# A minibinder at the N-terminal domain of a restriction enzyme-related protein

The target was a Type I restriction enzyme R protein N-terminal domain-containing protein from Bacteroidota, possibly a single domain of it.

Target sequence: MMALHEIRFNIRTNQEGKEEIFDYWRKKFVALTPEEWVRQQFLNFLVTEKGYPQSLIAVEKLILVNRLSKRFDAVVYNQLRKPVMLIEFKAPTIALSQKTMEQAGRYNLSLKVNYLVISNGAQHYCCKIDHQNETFLFLTEIPEFNQLIG

Starting minibinder, 77 residues: DGIRSIEVDPRINLSERNKQKVARIIKKAVLVLSDKGFIADVIIRKISDDAVEVTIKARKKKTGELVTLILDIEFLN

A model of the two together, with the target as the first chain:
Amino acid sequence: MMALHEIRFNIRTNQEGKEEIFDYWRKKFVALTPEEWVRQQFLNFLVTEKGYPQSLIAVEKLILVNRLSKRFDAVVYNQLRKPVMLIEFKAPTIALSQKTMEQAGRYNLSLKVNYLVISNGAQHYCCKIDHQNETFLFLTEIPEFNQLIG
Amino acid sequence: DGIRSIEVDPRINLSERNKQKVARIIKKAVLVLSDKGFIADVIIRKISDDAVEVTIKARKKKTGELVTLILDIEFLN
């Protein structure tokens, strides 16, 4: 039996013709850019299809790690309210590769976060970071929330 | 593309500018789904003189998985 899922988006155009989408995480309408559409579809997919609690996802979050602040397009927290997944979104025109993920993983090793996702809407790369060996396990799909370790 | 059919409520009376906005929004949404292997049927219904509801019913060709996106689009005057 196949699951049937509905995802509803509230979109408006203003007097100047700009398109906006309501963002339930930021509780306001934001500009509907190509990257924003990727974010909205992907995060709602996590909530509806992968069991991620909406309240454990933060959007455009600045986190402090090793006395440096870093901004991420989205961050997923576990039930202990610790960050476990970092998400970056790219415009659909930007190609992704396994090398892109490896570079991002190495850049973020100090963050002690177990999962990294980069998505341009068409390609989605997810890896689990093995901090002990400083290696990356590439996953074939985004894990269910209850499968996340950390 | 990635669109199999588009059904439009004949009671909708949108300016050409607003028709183009709806088309761009649908194209963006369907592009993401098409790149994941979905094909979509699109239904556009009238909510009011200043709003339409776009239903995108998408089926993944390989698995038969179904996803429905509902876009409530409001035109601010």
């Amino acid at each position: 039996m196949m699951a049937l899922h509905e995802i509803r988006f509230n979109i408006r155009t203003n007097q100047e013709g700009k398109e906006e989408i309501f963002d339930y995480w930021r509780k306001k309408f934001v500009a509907l850019t190509p990257e924003e559409w990727v974010r909205q579809q992907f995060l709602n997919f996590l909530v509806t299809e992968k069991g991620y609690p909406q309240s454990l996802i933060a959007v455009e979050k600045l986190i402090l790690v090793n006395r440096l602040s870093k901004r991420f397009d989205a961050v997923v927290y576990n039930q202990l309210r610790k960050p476990v997944m970092l998400i970056e979104f790219k415009a659909p025109t930007i190609a992704l590769s396994q090398k892109t993920m490896e570079q991002a993983g190495r850049y973020n090793l100090s963050l002690k976060v177990n999962y990294l996702v980069i998505s341009n809407g068409a390609q989605h790369y997810c890896c689990k970071i093995d901090h002990q060996n400083e290696t990356f396990l590439f996953l074939t799909e985004i894990p269910e929330f209850n499968q996340l370790i950390g | 593309d990635g669109i199999r059919s588009i059904e439009v409520d004949p009671r909708i009376n949108l300016s050409e500018r607003n028709k183009q906005k709806v088309a761009r929004i649908i194209k963006k949404a369907v592009l993401v789904l098409s790149d994941k292997g979905f094909i979509a049927d699109v239904i556009i219904r009238k909510i009011s003189d200043d709003a339409v509801e776009v239903t995108i019913k998408a089926r993944k060709k390989k698995t038969g998985e179904l996803v429905t996106l509902i876009l409530d689009i409001e035109f601010l005057n």

The site had two adjoining parts. Strand 4 of the binder paired through backbone hydrogen bonds with the target strand running from His5 to Thr13. Beside it, helix 1 of the binder lay across target Ile11, Glu19 and Trp37 and reached the target loop bearing Gly121 and Ala122.

All structures and effects described here were predicted by computation, and none was tested in an experiment. Each mutant was made from, and compared with, the best design up to that point, called the reference.

## Strand 4 and its side chains

The Val67Lys mutation was predicted to spare affinity for the target. Binder Val67, on strand 4, had only grazed target His5, and the lysine made similarly faint contact with target His5 and Glu49. The new positive charge formed no steady salt bridge, and the starting design remained the reference.

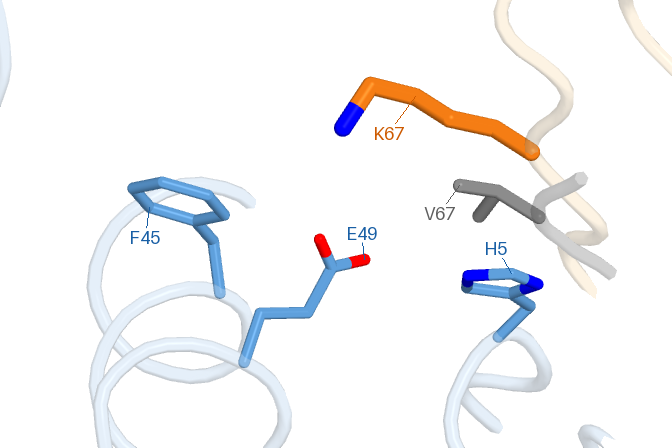
Val67Lys, with the old side chain in gray, the new one in orange, and target His5, Phe45 and Glu49 in blue. Each close-up shows one of several predicted models, with close polar atoms joined by dashes; a bond that most other predictions lack is treated as absent in the text.

Phe75Tyr was classed as strongly affinity-reducing in the prediction and was not kept. At this position, late in strand 4, both rings merely brushed target Thr13. An added hydroxyl can be costly if it is buried without a partner, but the interface contacts did not explain so large a loss.

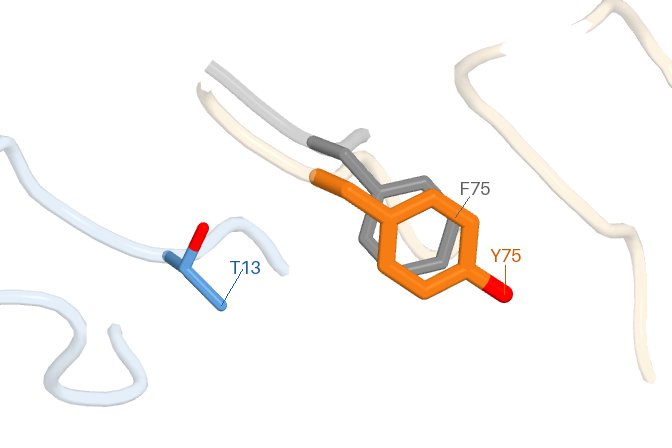
Phe75Tyr beside target Thr13.

The Asp72Phe mutant's modelled grip on the target was about the same as before, and the reference stood. Binder Asp72 had rested against target Arg8 and formed a salt bridge with it. Phenylalanine gave up both interactions but kept the backbone hydrogen bonds to target Phe9 and Ile11, suggesting that strand pairing mattered more here than charge.

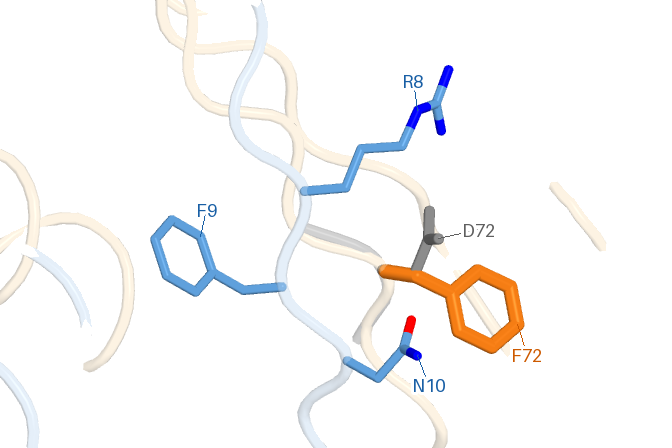
Asp72Phe with target Arg8, Phe9 and Asn10.

## Helix 1 at target Trp37, and the adjoining strand

The Ala29Pro mutation compromised predicted affinity and was set aside. Like alanine, proline lay against target Trp37, but the hydrogen bond between the backbone of binder Lys28 and that tryptophan disappeared, as did the contact of binder Val32 with target Gln41. Closer contact between binder Phe75 and target Thr13 did not compensate. Proline lacks an amide hydrogen and probably distorted helix 1.

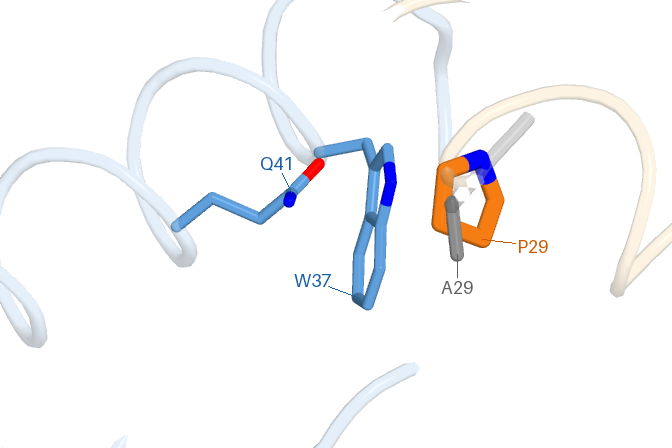
Ala29Pro with target Trp37 and Gln41.

Lys28Leu was predicted to be affinity-enhancing and became the reference. The lysine, on helix 1, had made a salt bridge to target Glu19 and a backbone hydrogen bond to target Trp37. Leucine instead nestled among target Leu32, Pro34 and Trp37. Around it, binder Ile25 gained contact with target Leu32, and binder Val32 and Leu69 with target Trp37, although binder Val32 left target Gln41 and binder Lys36 left target His124. A continuous nonpolar patch was apparently worth more than the polar bonds it replaced.

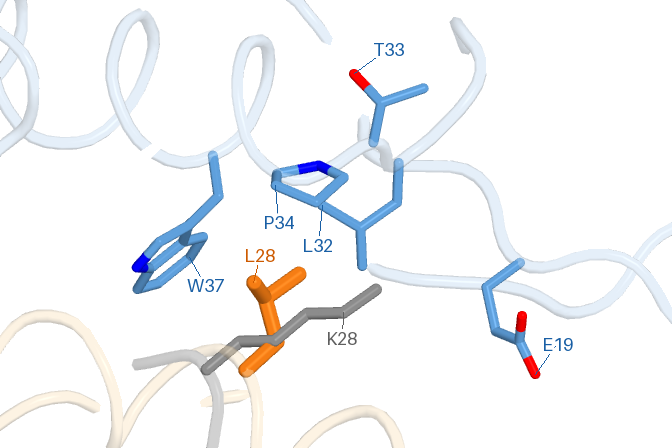
Lys28Leu with target Glu19, Leu32, Thr33, Pro34 and Trp37.

The computed grip of the Asp72Ala mutant was no tighter or looser than that of the new reference, so aspartate stayed. Shortening this strand 4 side chain removed its contact and salt bridge with target Arg8, while the backbone still paired with target Phe9 and Ile11. As with phenylalanine, the ion pair seemed dispensable.

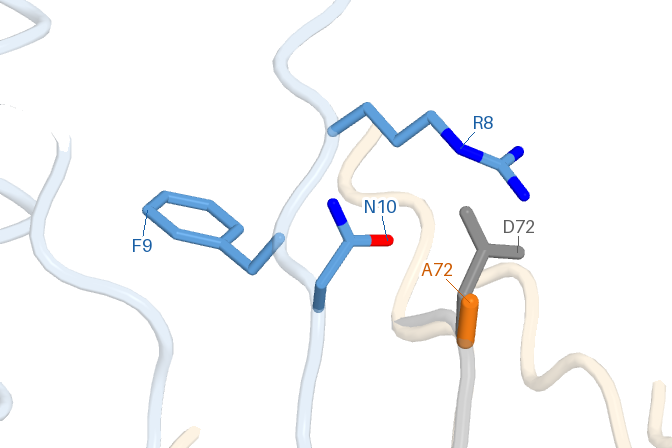
Asp72Ala with target Arg8, Phe9 and Asn10.

## The target loops and the seam between helix and strand

The Asp35Leu mutation boosted predicted affinity and was carried forward with Lys28Leu. The aspartate, near the end of helix 1, had scarcely reached target Pro92 and Ala122, whereas leucine settled against both. These loop residues have nonpolar side chains that offer a carboxylate no partner, so the better chemical match probably outweighed a lost hydrogen bond from binder Lys36 to the backbone of target Gly121.

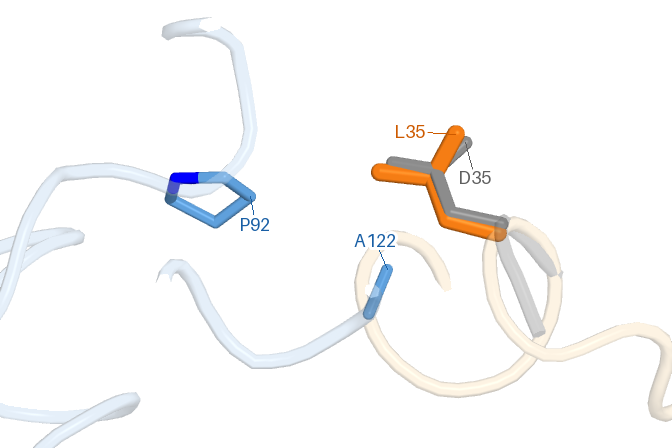
Asp35Leu with target Pro92 and Ala122.

Leu71Met was affinity-neutral in the model and was not adopted. From the middle of strand 4, the leucine had touched target Phe9, Ile11 and Trp37. Methionine kept Ile11 and Trp37 but lost Phe9, and binder Asn77 lost its backbone hydrogen bond to target Gln15. A flexible nonpolar chain of similar size appeared to be an adequate substitute.

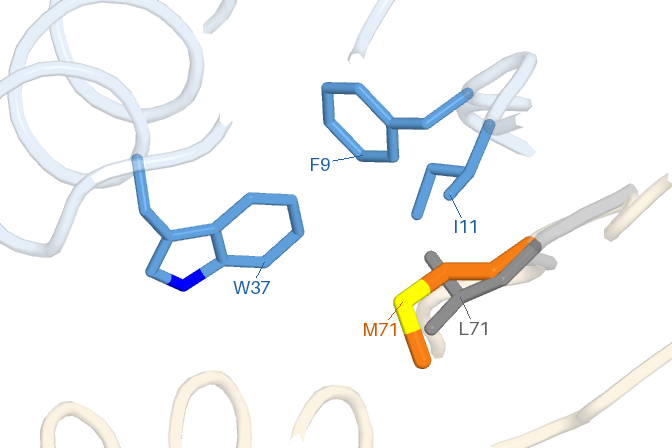
Leu71Met with target Phe9, Ile11 and Trp37.

The Val67Pro mutant was expected to hold the target about as tightly as the reference, which was retained. Where valine had skimmed target His5, proline lay against target His5, Ile7, Phe45 and Glu49. Meanwhile, binder Val32 lost contact with target Trp37, and binder Lys36 with target Gly121. Gains on the strand may have been offset along the helix, or may simply have been worth little.

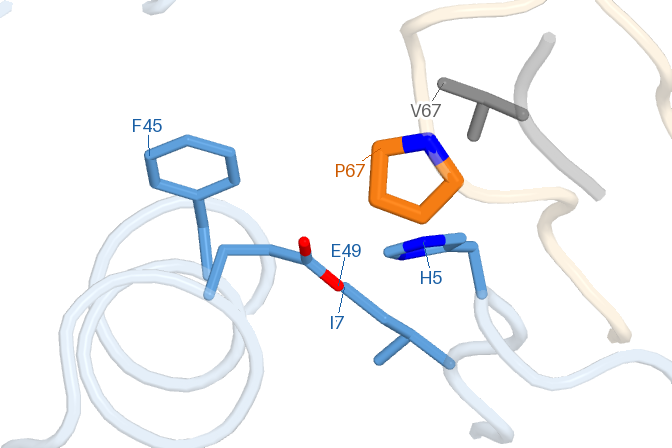
Val67Pro with target His5, Ile7, Phe45 and Glu49.

The Ala29Tyr mutation severely compromised predicted affinity and was dropped. Alanine had touched only target Trp37, while tyrosine also reached target Phe9 and Ile11 and formed a hydrogen bond to the tryptophan. Binder Glu74 gained contact with target Arg12, but binder Ile25, Lys36 and Leu69 parted from target Leu32, Gly121 and Trp37, respectively. The large ring probably acted as a wedge, making its own contacts at the expense of the surrounding fit.

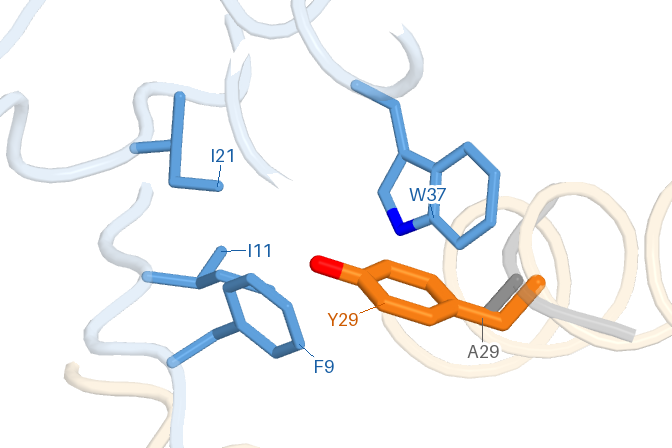
Ala29Tyr with target Phe9, Ile11, Ile21 and Trp37.

## Polar contacts at target Arg8, Glu19 and Gln15

The prediction for Asp72Glu was affinity-neutral, leaving the reference in place. Despite its negative charge, the longer glutamate did not reproduce the aspartate's salt bridge to target Arg8, and binder Lys36 lost touch with target Gly121. The backbone hydrogen bonds to target Phe9 and Ile11 persisted, as they had with every residue tried here.

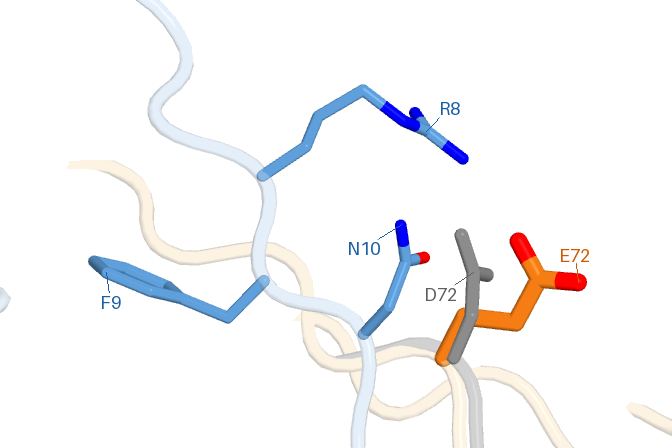
Asp72Glu with target Arg8, Phe9 and Asn10.

The Arg24Lys mutant's modelled grip was essentially unchanged, and arginine was kept. Either residue bridged from helix 1 to target Glu19, consistent with their shared positive charge. Binder Lys21 gained its own salt bridge to that glutamate and a hydrogen bond to the backbone of target Gly17, while binder Lys36 left target Gly121. The extra polar bonds brought no evident net benefit.

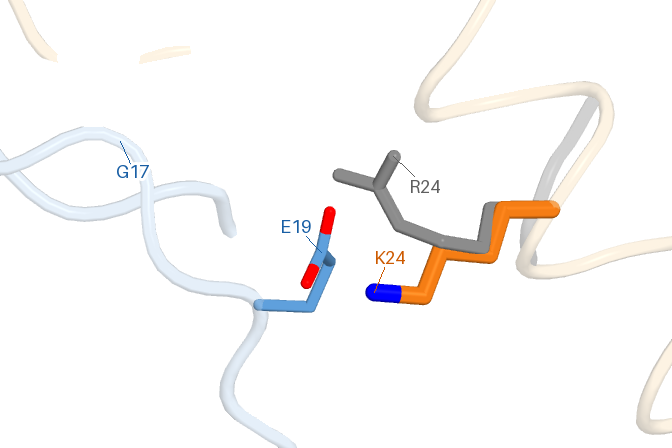
Arg24Lys with target Gly17 and Glu19.

The Asn77Ser mutation spared computed affinity and was not carried forward. The binder's terminal asparagine had made a backbone hydrogen bond to target Gln15, whereas serine found no lasting partner on the target. Contact between binder Lys36 and target Gly121 also lapsed. Chain ends are often mobile, which may explain why the terminal bond counted for little.

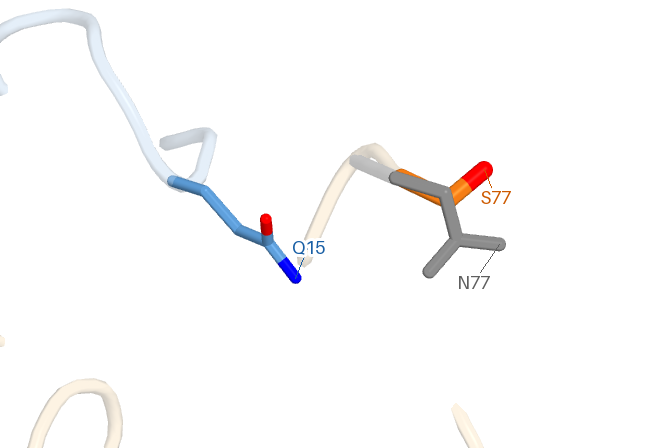
Asn77Ser with target Gln15.

## The target's N-terminal strand and the loops at Pro92 and Ala122

Ile70Trp was classed as neutral for predicted affinity, and isoleucine remained. Both side chains lay against target Glu6 and Arg8, with the binder's strand 4 backbone bonded to target Ile7 and Phe9. Binder Lys36 again lost target Gly121. This face of the paired strands seemed to have room for a large ring but no new partner for it.

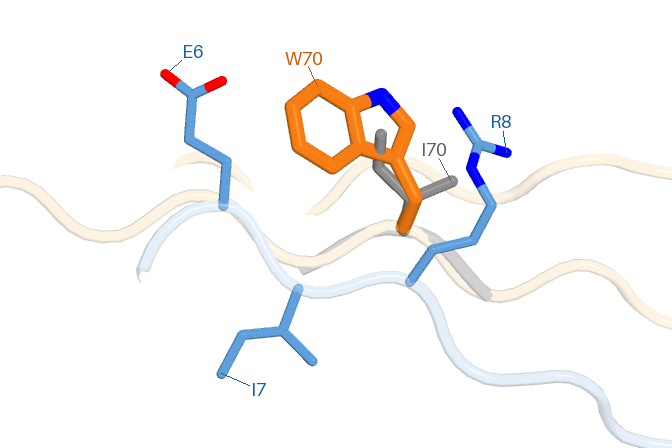
Ile70Trp with target Glu6, Ile7 and Arg8.

The Leu35Trp mutant's predicted grip was far looser than before, so leucine was retained. Leucine had engaged both target Pro92 and Ala122, but tryptophan kept only Ala122, and binder Val32 also lost contact with target Pro92. The indole was probably too bulky to let this end of helix 1 seat against the loops. Taken with aspartate, it suggested that the position depended on size as well as nonpolar character.

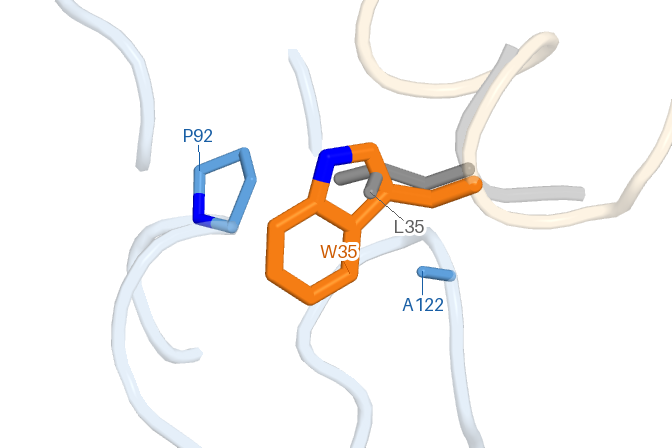
Leu35Trp with target Pro92 and Ala122.

The Thr68Leu mutation left predicted affinity about where it was and was not adopted. Leucine preserved the threonine's contact with target Glu6 and the strand 4 backbone bonds to target His5 and Ile7, and it also reached target Leu4. Elsewhere, binder Lys36 lost target Gly121, and binder Asn77 its hydrogen bond to target Gln15. The pairing again appeared to tolerate a different side chain.

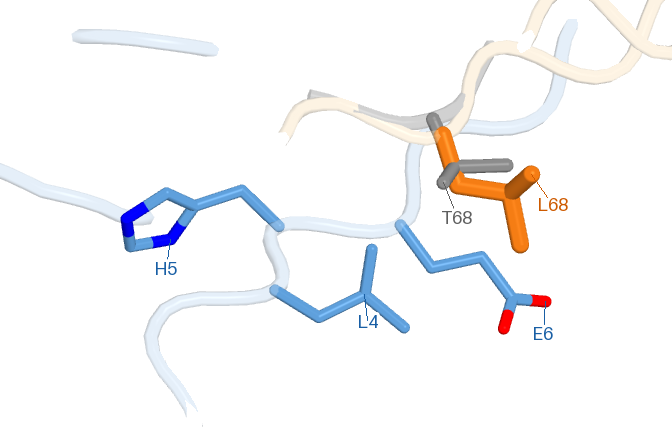
Thr68Leu with target Leu4, His5 and Glu6.

Glu65Val was computed to be affinity-neutral and did not replace the reference. Early in strand 4, glutamate had made only glancing contact with target Met2, and valine made no persistent contact with the target. Binder Lys36 lost target Gly121 once more. Position 65 probably lay too far toward the rim for this exchange to matter.

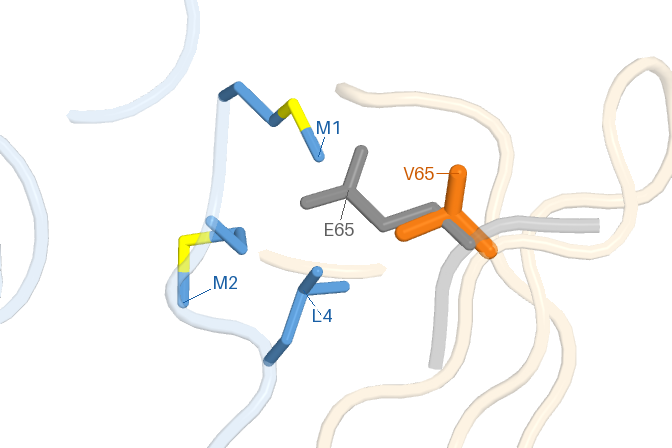
Glu65Val with target Met1, Met2 and Leu4.

## The interface as a whole

The best design was Lys28Leu/Asp35Leu. It was predicted to bind far better than the starting design, and its interface was modelled with confidence.

Final sequence: DGIRSIEVDPRINLSERNKQKVARIIKLAVLVLSLKGFIADVIIRKISDDAVEVTIKARKKKTGELVTLILDIEFLN

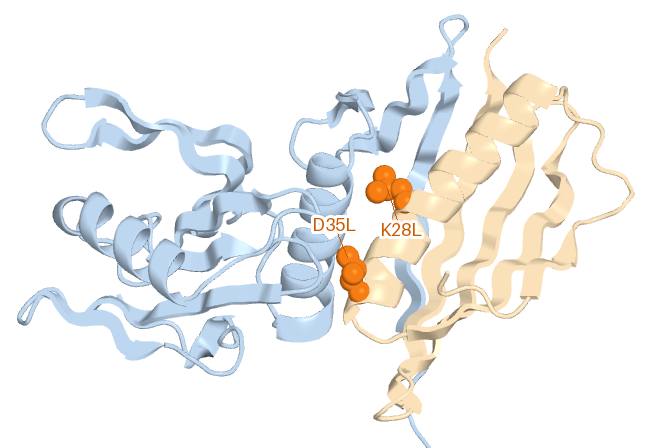
The final complex, with the target in pale blue, the binder in pale orange, and the Lys28Leu/Asp35Leu side chains as orange spheres.

The predictions favored a binder that paired a strand with target residues 5 to 13 and laid a closely fitting nonpolar helix face beside it. Binder positions 68, 70, 72, 74 and 76 supplied the backbone hydrogen bonds, and the side-chain changes tried at 68, 70 and 72 made little difference. Binder Leu69, Leu71 and Ile73 covered target Ile7, Phe9, Ile11 and Trp37, with methionine acceptable at 71. Either arginine or lysine served at binder position 24, opposite target Glu19, and the mutations at 65, 67 and 77 offered no advantage.

On the binder helix, the predictions favored medium-sized aliphatic side chains over charged ones where the target was nonpolar: leucine at 28 against target Leu32, Pro34 and Trp37, and leucine at 35 against target Pro92 and Ala122. Between them, binder position 29 did best as a small, helix-compatible alanine. The choices to avoid were proline or tyrosine at 29, tryptophan at 35 and, for reasons the contacts left open, tyrosine in place of binder Phe75.